# Fitting a nanobody to the sulfurtransferase TusA

A tryptophan on a helix of the sulfurtransferase TusA from Micrococcales offers a binder a broad ring to lean against and a ring NH that can donate a hydrogen bond. Around it lie nonpolar side chains, arginines and an aspartate. The structures and binding effects described here are all model predictions, and experiments might show something different.

Target sequence: MSTPGACGASDGGSTGRSPTGEPSVVEESSVEESPTTVDARGARCPMPVIMVARAAASLPGGSLVTLIATDPAARHDVPAWARIRGHVVVDDSPAPSRPDEVRITVRLSEHG

Starting nanobody: EVQLVESGGGLVQAGGSLRLSCVASGIDIDYDLMAWYRQPPGNERDWVATIIDDRTYYADSVKGRFTVSRDNAKNTLYLQMNSLEPEDTATYYCWDIDYDIWGQGTLVTVSS

In silico complex, binder last:
Amino acid sequence: MSTPGACGASDGGSTGRSPTGEPSVVEESSVEESPTTVDARGARCPMPVIMVARAAASLPGGSLVTLIATDPAARHDVPAWARIRGHVVVDDSPAPSRPDEVRITVRLSEHG
Amino acid sequence: EVQLVESGGGLVQAGGSLRLSCVASGIDIDYDLMAWYRQPPGNERDWVATIIDDRTYYADSVKGRFTVSRDNAKNTLYLQMNSLEPEDTATYYCWDIDYDIWGQGTLVTVSS
């Protein structure tokens, strides 16, 4: 099952539904610099990259943000976004029990 | 301070066209992850279109009719809306996701 490089060649992906509401803003931020996890499973592109970027905007530079997504386009969109912002992808290995999920951890630049 | 200001909304007949503008001040929107959302009366904000770098994404309901673009020299994001339908009636908001800043919105009313 091949993954297109970006969200579908026909803009915004296939005939699936547009998200009917915002993807759940599930941040498991805890106090005192715990890593932030953005759960974008079930969200179609470009929602995963939107969700991680929004979370990143509220965090100080140097923070870690982990995205969990099921749309394979996130595998390309999130690193591309990170590069533009000067963030660094520090891990993109899936969990062994969930090899089909996209799991990407980004360290935010000092620019925020 | 940092602001996004939308303009170009108005009353238009079905089948008509409008171009919305979102002018940024206090930030440089070059390459930013930005989006257009719309809020129909009495409803939640719905995603319309997203641009990151030079790639664009659209909700299925507007694909082929709307085009998002960016003029970095004018620090402005655009939404060209063609073949407007009454269902496109909404307040349209510009969002710079990287800074998590929204504009105030511009009302588009499409009459038959």

Numbering runs sequentially along each chain and follows no antibody scheme. In the starting complex, the binder's Leu33, Ile52 and Asp98 surround that tryptophan, Trp81. Binder Trp47 and Thr50 cover target Pro46, while Trp95 and Ile97 of the CDR3 loop rest against target Ile50 and Arg54. Salt bridges join binder Asp32 and Asp98 to target Arg85, and binder Arg55 to target Asp77.

Each round mutates the running best, initially this nanobody, and mutations are carried forward only when the variant improves on it.

## Round 1: Leu33Asn/Ala59Phe

The Leu33Asn/Ala59Phe variant is predicted to associate with the target far less readily than the running best. Leu33 in CDR1 nestles against target Val49, Ile50 and Trp81, whereas Ala59 in CDR2 only grazes target Ser18. The variant cannot be placed reliably on the target. A polar amide probably suits the leucine's greasy surroundings poorly, although the bulky phenylalanine may also contribute.

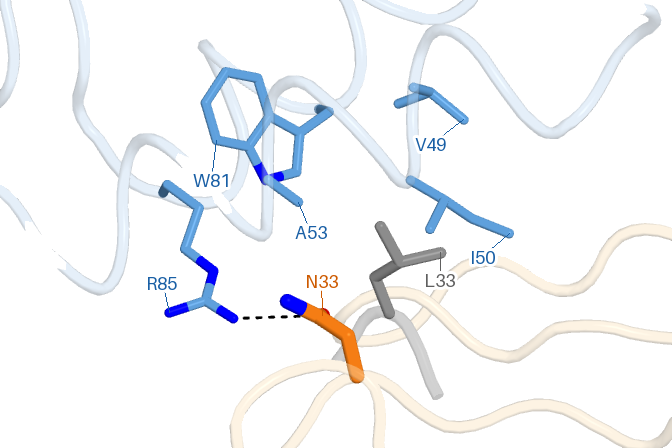
Leu33Asn, with the old side chain in gray, the new one in orange, and target residues including Val49, Ile50 and Trp81 in blue. Dashes in these pictures mark polar contacts in a single prediction; the text counts only contacts that most of the models share.

## Round 2: Ile97Leu/Asp100Trp

What Ile97Leu/Asp100Trp does to predicted binding is weaken it severely. In CDR3, Ile97 lies along the target helix bearing Ile50, Ala53 and Arg54, and Asp100 brushes target Arg54 and Ala57. No dependable arrangement emerges for the variant. Leucine moves the side chain's branch point outward and tryptophan replaces a small acid with a large ring, so either could spoil the fit.

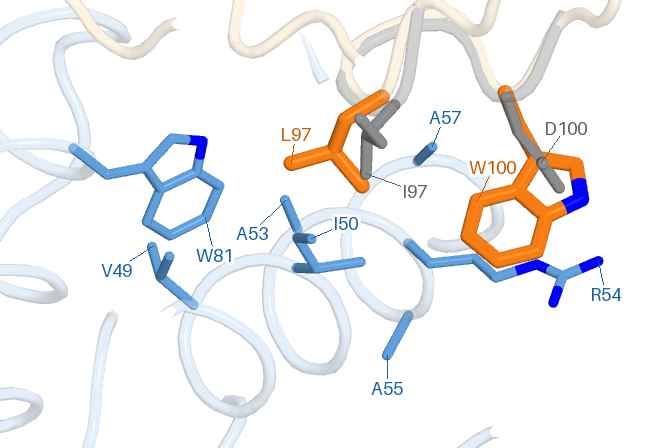
Ile97Leu/Asp100Trp laid onto the earlier design's pose, near target Ile50, Ala53, Arg54 and Ala57.

## Round 3: Leu33Gly

The computed outcome of Leu33Gly for engagement of the target is a large loss. Glycine removes the side chain that meets target Val49, Ile50 and Trp81, and the binder's position becomes uncertain. Here the loss belongs to position 33 alone. An unfilled hydrophobic space is the likely cause, perhaps compounded by a more flexible backbone.

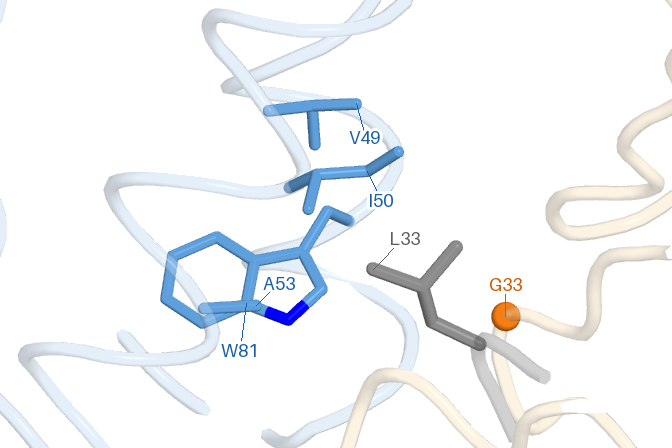
Leu33Gly beside target Val49, Ile50, Ala53 and Trp81.

## Round 4: Ile52Val/Asp100Gly

Ile52Val/Asp100Gly gives a variant expected to associate much less readily than the running best. Ile52 in CDR2 presses against target Trp81, which the shorter valine scarcely reaches. Gly100 keeps only a faint touch on target Arg54. The binder shifts, its Tyr57 leaving target Cys7 and its Ile97 leaving target Ala53. Lost reach at position 52 is a plausible explanation, but the glycine may also loosen CDR3.

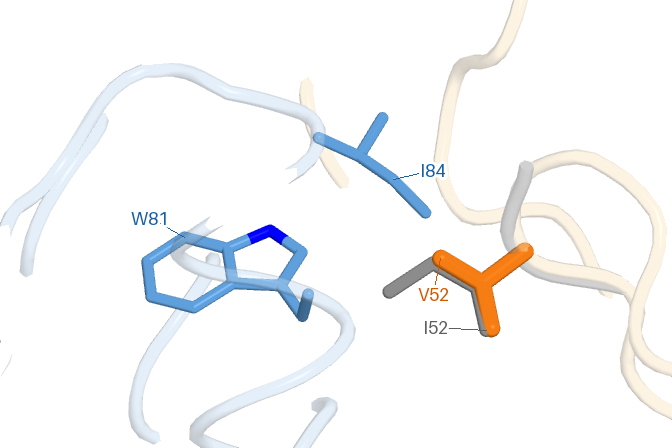
Ile52Val near target Trp81 and Ile84, with the old binder laid onto the new pose.

## Round 5: Tyr99Phe/Asp100Ser

The effect of Tyr99Phe/Asp100Ser on modelled binding is to weaken it greatly. Phe99 skims target Arg85 just as the tyrosine does, and Ser100 retains a light touch on target Ala57 but not Arg54. The binder moves, yet these marginal contacts do not explain so large a loss. Removing a negative charge near target Arg54 is one possible factor.

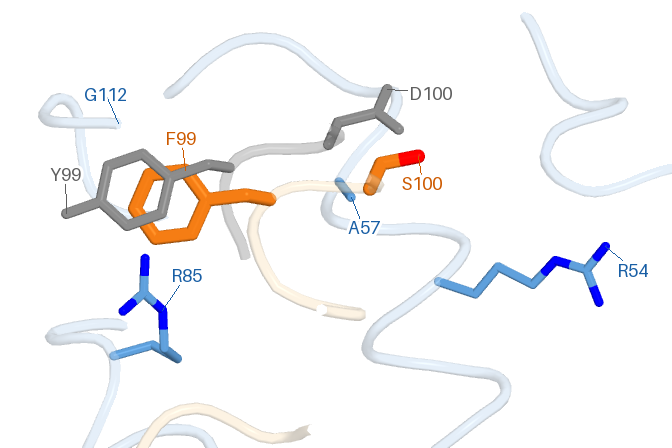
Tyr99Phe/Asp100Ser with target Arg54, Ala57 and Arg85.

## Round 6: Tyr57Ser/Asp98Gln

For engagement of the target, the predicted outcome of Tyr57Ser/Asp98Gln is a heavy loss. Tyr57 in CDR2 covers target Cys7 and Pro46 and hydrogen bonds to Asp77; in the shifted complex, serine merely brushes Cys7. Gln98 still leans on target Arg85 but lacks the aspartate's salt bridge to it and hydrogen bond to Trp81. Both loops give up interactions, so the cost cannot be assigned to either.

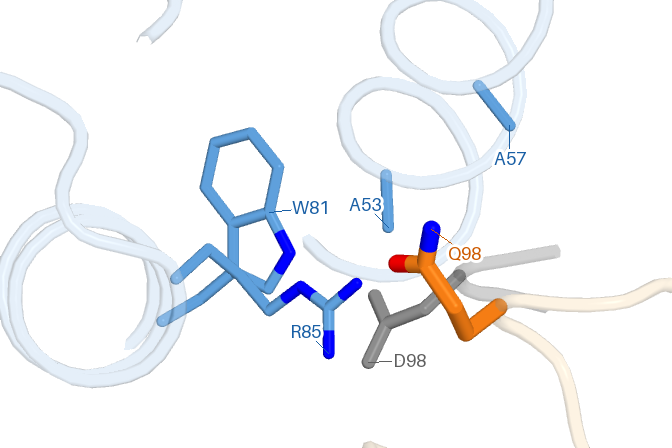
Asp98Gln among target Ala53, Ala57, Trp81 and Arg85.

## Round 7: Ile97Lys/Tyr99Met

The Ile97Lys/Tyr99Met variant is computed to associate far less readily than the running best. It has no trustworthy bound structure, leaving only the old contacts to reason from. Lysine brings a long, positively charged chain to a spot beside target Ile50, Ala53 and the equally positive Arg54. That seems more disruptive than changing Tyr99, which hardly meets target Arg85, though the pair leaves this unproven.

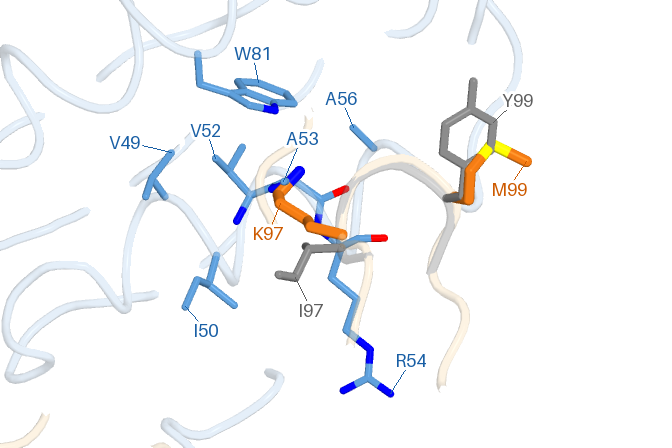
Ile97Lys/Tyr99Met placed on the earlier design's pose, with target Ile50, Ala53, Arg54 and Trp81.

## Round 8: Ile52Leu/Ile97Val

What Ile52Leu/Ile97Val does to predicted binding is strengthen it. Leu52 keeps the contact with target Trp81 and extends to Ile84. The smaller Val97 holds on to target Ile50 while easing away from Ala53 and Arg54, and the binder resettles with its Tyr57 packed against target Asp77.

Leucine branches farther from the backbone than isoleucine, which may give it useful reach, while valine preserves isoleucine's branch at the beta carbon in a smaller volume. Neither can be credited separately. Both mutations are carried forward in the new running best.

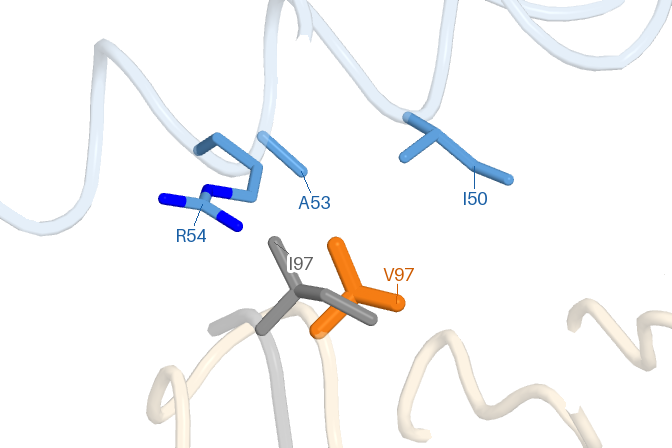
Ile97Val alongside target Ile50, Ala53 and Arg54.

## Round 9: Asp53Tyr/Val97Gly

The modelled outcome of Asp53Tyr/Val97Gly for target engagement is a steep loss. Tyr53 in CDR2 rests on target Ile84, as the aspartate does. Gly97 gives up the packing against target Ile50 and only skims Ala53, Arg54 and Ala57. The binder slides, bringing its Asp100 against target Arg54. Uncovering Ile50 probably matters, although the tyrosine's bulk or the lost charge could share the blame.

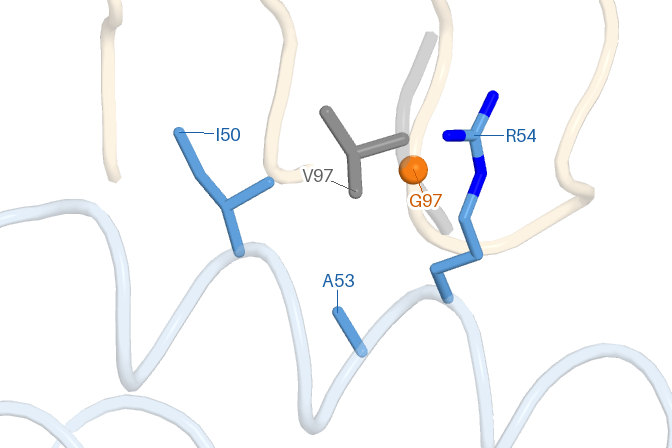
Val97Gly next to target Ile50, Ala53 and Arg54.

## Round 10: Asp98Gln

The Asp98Gln variant is predicted to associate about as readily as the running best. The salt bridge to target Arg85 and the hydrogen bond to Trp81 disappear, but Gln98 stays against Arg85, hydrogen bonds to it and adds a backbone hydrogen bond with target Arg54. As the binder adjusts, its Val97 and Asp100 also engage Arg54, while its Leu33 parts from Trp81.

These exchanges appear to cancel, and Asp98 is retained. The result points toward Tyr57Ser as the main liability in round 6, albeit on a different background.

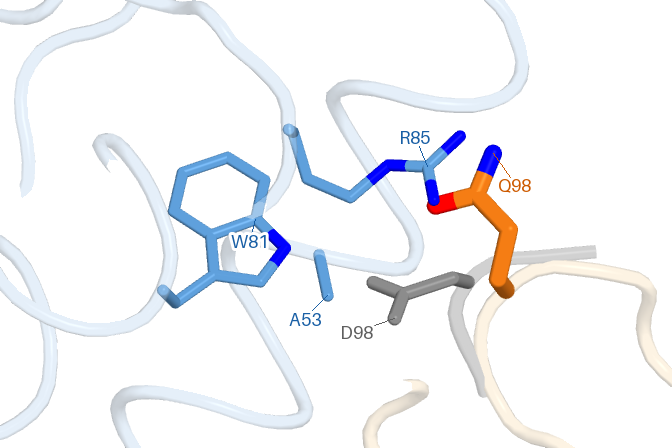
Asp98Gln with target Ala53, Trp81 and Arg85.

## Round 11: Val97Ile/Asp98Arg

What Val97Ile/Asp98Arg does to computed binding is weaken it sharply. The variant finds no convincing position on the target. Isoleucine restores the starting residue beside target Ile50, so suspicion falls mainly on the arginine, which puts a positive charge where Asp98 pairs with target Arg85. Repulsion would explain why neutral glutamine is tolerated here, but the arginine is not tested alone.

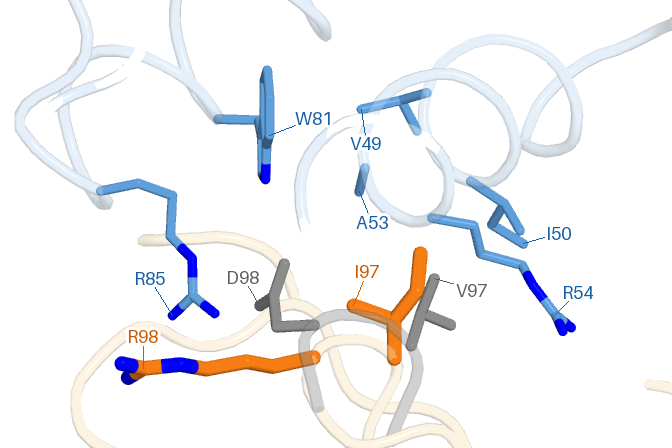
Val97Ile/Asp98Arg near target Ile50, Arg54, Trp81 and Arg85.

## Round 12: Val97Met

The expected outcome of Val97Met for engagement of the target is a major loss. Valine sits against target Ile50, whereas the methionine variant yields no reliable complex. Both residues are nonpolar, so hydrophobicity alone is evidently insufficient. The space beside this helix seems to suit a compact, beta-branched side chain better than a long, flexible one.

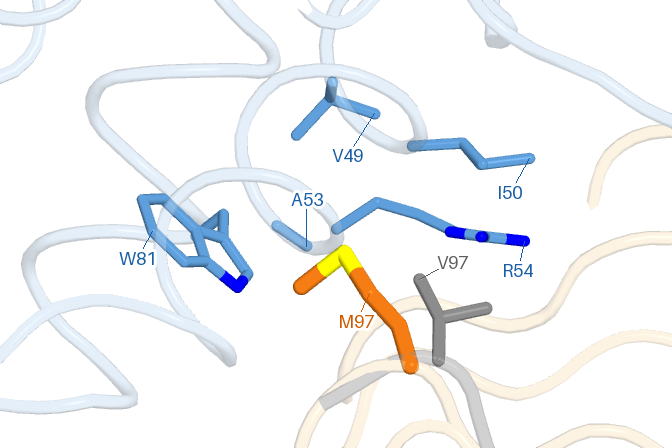
Val97Met overlaid on the earlier design's pose, with target Val49, Ile50, Ala53, Arg54 and Trp81.

## Round 13: Tyr57Asp

With Tyr57Asp, the binder is predicted to associate less readily than the running best. Aspartate keeps contact with target Cys7 but loses the tyrosine's packing against Pro46 and Asp77, along with the hydrogen bond to Asp77. In the altered complex, binder Tyr31 meets target Ile84 and binder Trp47 leaves target Met47. The missing ring is a likely cause, and a negative charge near Asp77 may add to the cost.

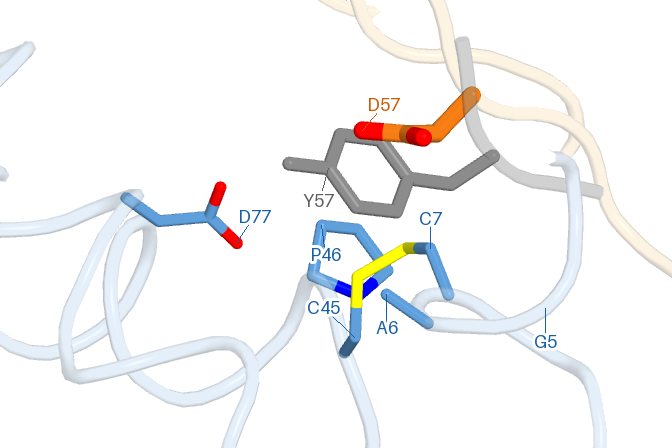
Tyr57Asp with target residues including Cys7, Pro46 and Asp77.

## Round 14: Leu33Ser/Arg55Pro

The effect of Leu33Ser/Arg55Pro on predicted binding is to weaken it drastically. Leu33 covers target Val49, Ile50 and Trp81, while Arg55 in CDR2 lies against target His76, hydrogen bonds to it and forms a salt bridge with Asp77. The variant's placement is too uncertain to show new contacts. Losing the leucine could suffice, as round 3 suggests, but proline also removes a charge and constrains the loop.

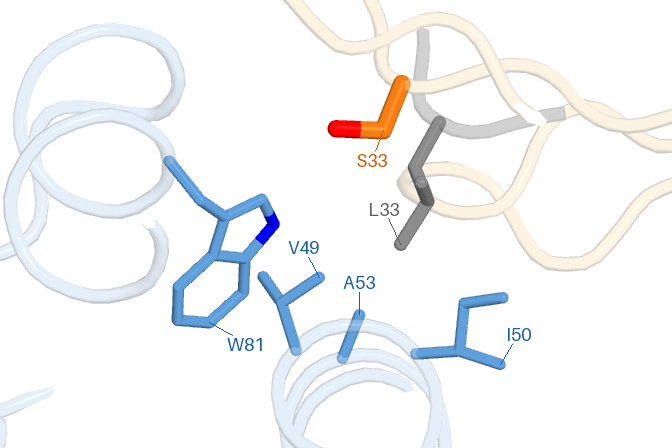
Leu33Ser facing target Val49, Ile50, Ala53 and Trp81.

## Round 15: Tyr57Phe

The computed outcome of Tyr57Phe for engagement of the target is an improvement. The ring remains against target Cys7 and Pro46, while the contact with Asp77, hydrogen bond included, goes with the hydroxyl. The binder repositions, and its Val97 now presses on target Arg54.

An interfacial hydrogen bond must repay the cost of stripping water from its partners, and this one may not. Together with the serine and aspartate variants, the result suggests that the ring is the useful part. Phe57 joins Leu52 and Val97 in the running best.

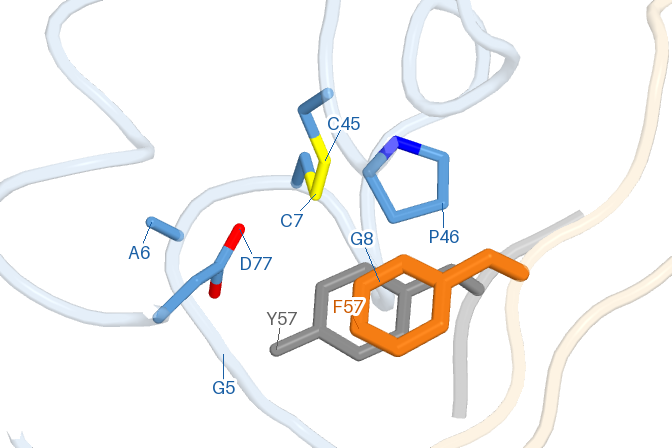
Tyr57Phe amid target residues including Cys7, Cys45, Pro46 and Asp77.

## Round 16: Thr56Leu

The Thr56Leu variant is expected to associate about as readily as the running best. Thr56 in CDR2 has no consistent contact with the target, and leucine only grazes Pro4 and Gly5 near the target's amino terminus. So light a touch probably buries too little surface to matter, and Thr56 stays.

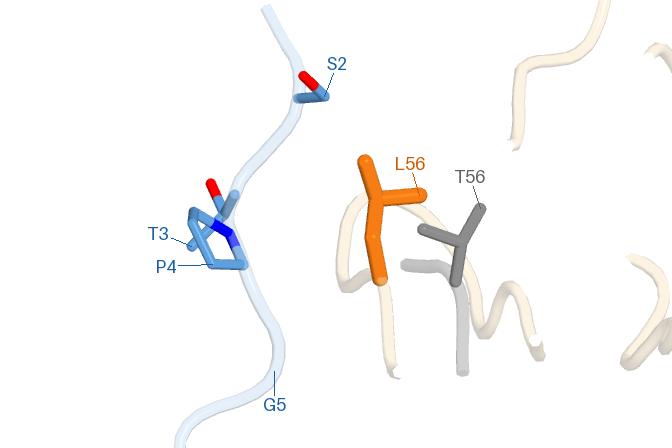
Thr56Leu near target Ser2, Thr3, Pro4 and Gly5.

## Round 17: Tyr99Ser

What Tyr99Ser does to modelled binding is leave it essentially as it is. Tyr99 lies at the fringe, just reaching target Ala57 and Arg85, and serine keeps a glancing contact with Ala57 as the binder shifts. This ring appears to contribute little, but removing it brings no gain, so the mutation is set aside.

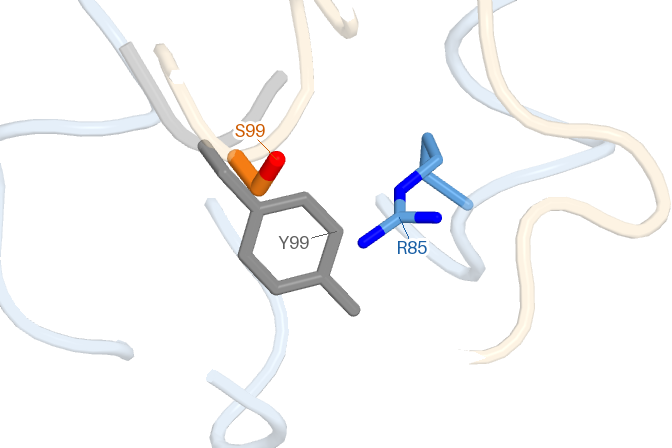
Tyr99Ser beside target Arg85.

## Round 18: Tyr99Trp

The predicted outcome of Tyr99Trp for target engagement is no appreciable change. The tyrosine's faint contacts with target Ala57 and Arg85 vanish, and tryptophan forms no lasting ones in their place. Tolerance of both small and large residues suggests that position 99 lies largely outside the interface. Tyr99 is kept.

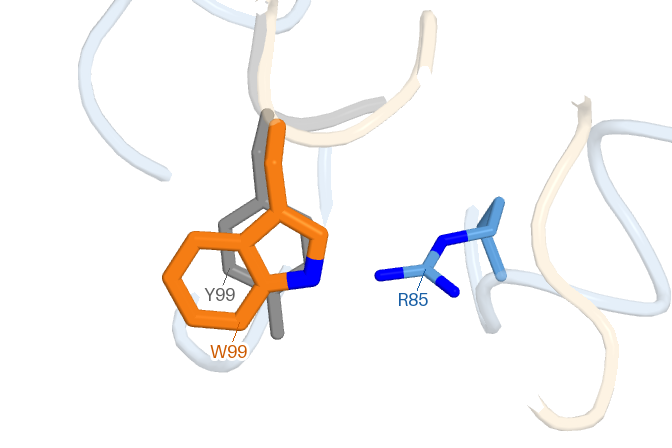
Tyr99Trp shown with target Arg85.

## The final design

The best design overall is Ile52Leu/Tyr57Phe/Ile97Val, combining the mutations of rounds 8 and 15. It is predicted to bind far better than the starting nanobody, and its interface is modelled with confidence.

Final sequence: EVQLVESGGGLVQAGGSLRLSCVASGIDIDYDLMAWYRQPPGNERDWVATILDDRTFYADSVKGRFTVSRDNAKNTLYLQMNSLEPEDTATYYCWDVDYDIWGQGTLVTVSS

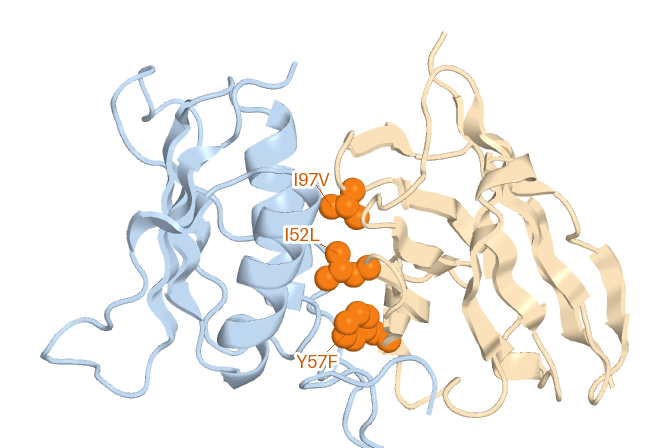
The whole final complex, with the target in pale blue, the binder in pale orange, and the side chains changed by Ile52Leu/Tyr57Phe/Ile97Val as orange spheres.

## What this target wants from a binder

The predictions favor a closely fitted nonpolar center. Binder position 33 calls for leucine against target Val49, Ile50 and Trp81. Position 57 suits an aromatic ring over target Cys7 and Pro46, with phenylalanine ahead of tyrosine. Leucine at 52, on target Trp81, and valine at 97, against target Ile50, Ala53 and Arg54, are favored as a pair. Binder Trp47, Thr50 and Trp95 complete the packing around target Pro46 and Ile50, though no mutation tests them.

Around this center, the favored design has complementary charges: binder Asp32 and Asp98 face target Arg85, and binder Arg55 faces target Asp77. Glutamine can stand in at 98, apparently by forming other hydrogen bonds. Peripheral positions 56 and 99 accept the single mutations tried without a predicted gain.

The predictions argue against small or polar residues at 33, loss of the ring at 57, and a long side chain at 97. Less firmly, because the evidence comes from paired mutations, they also discourage glycine at 97, a shorter side chain at 52, a positive charge at 98 and replacement of Asp100.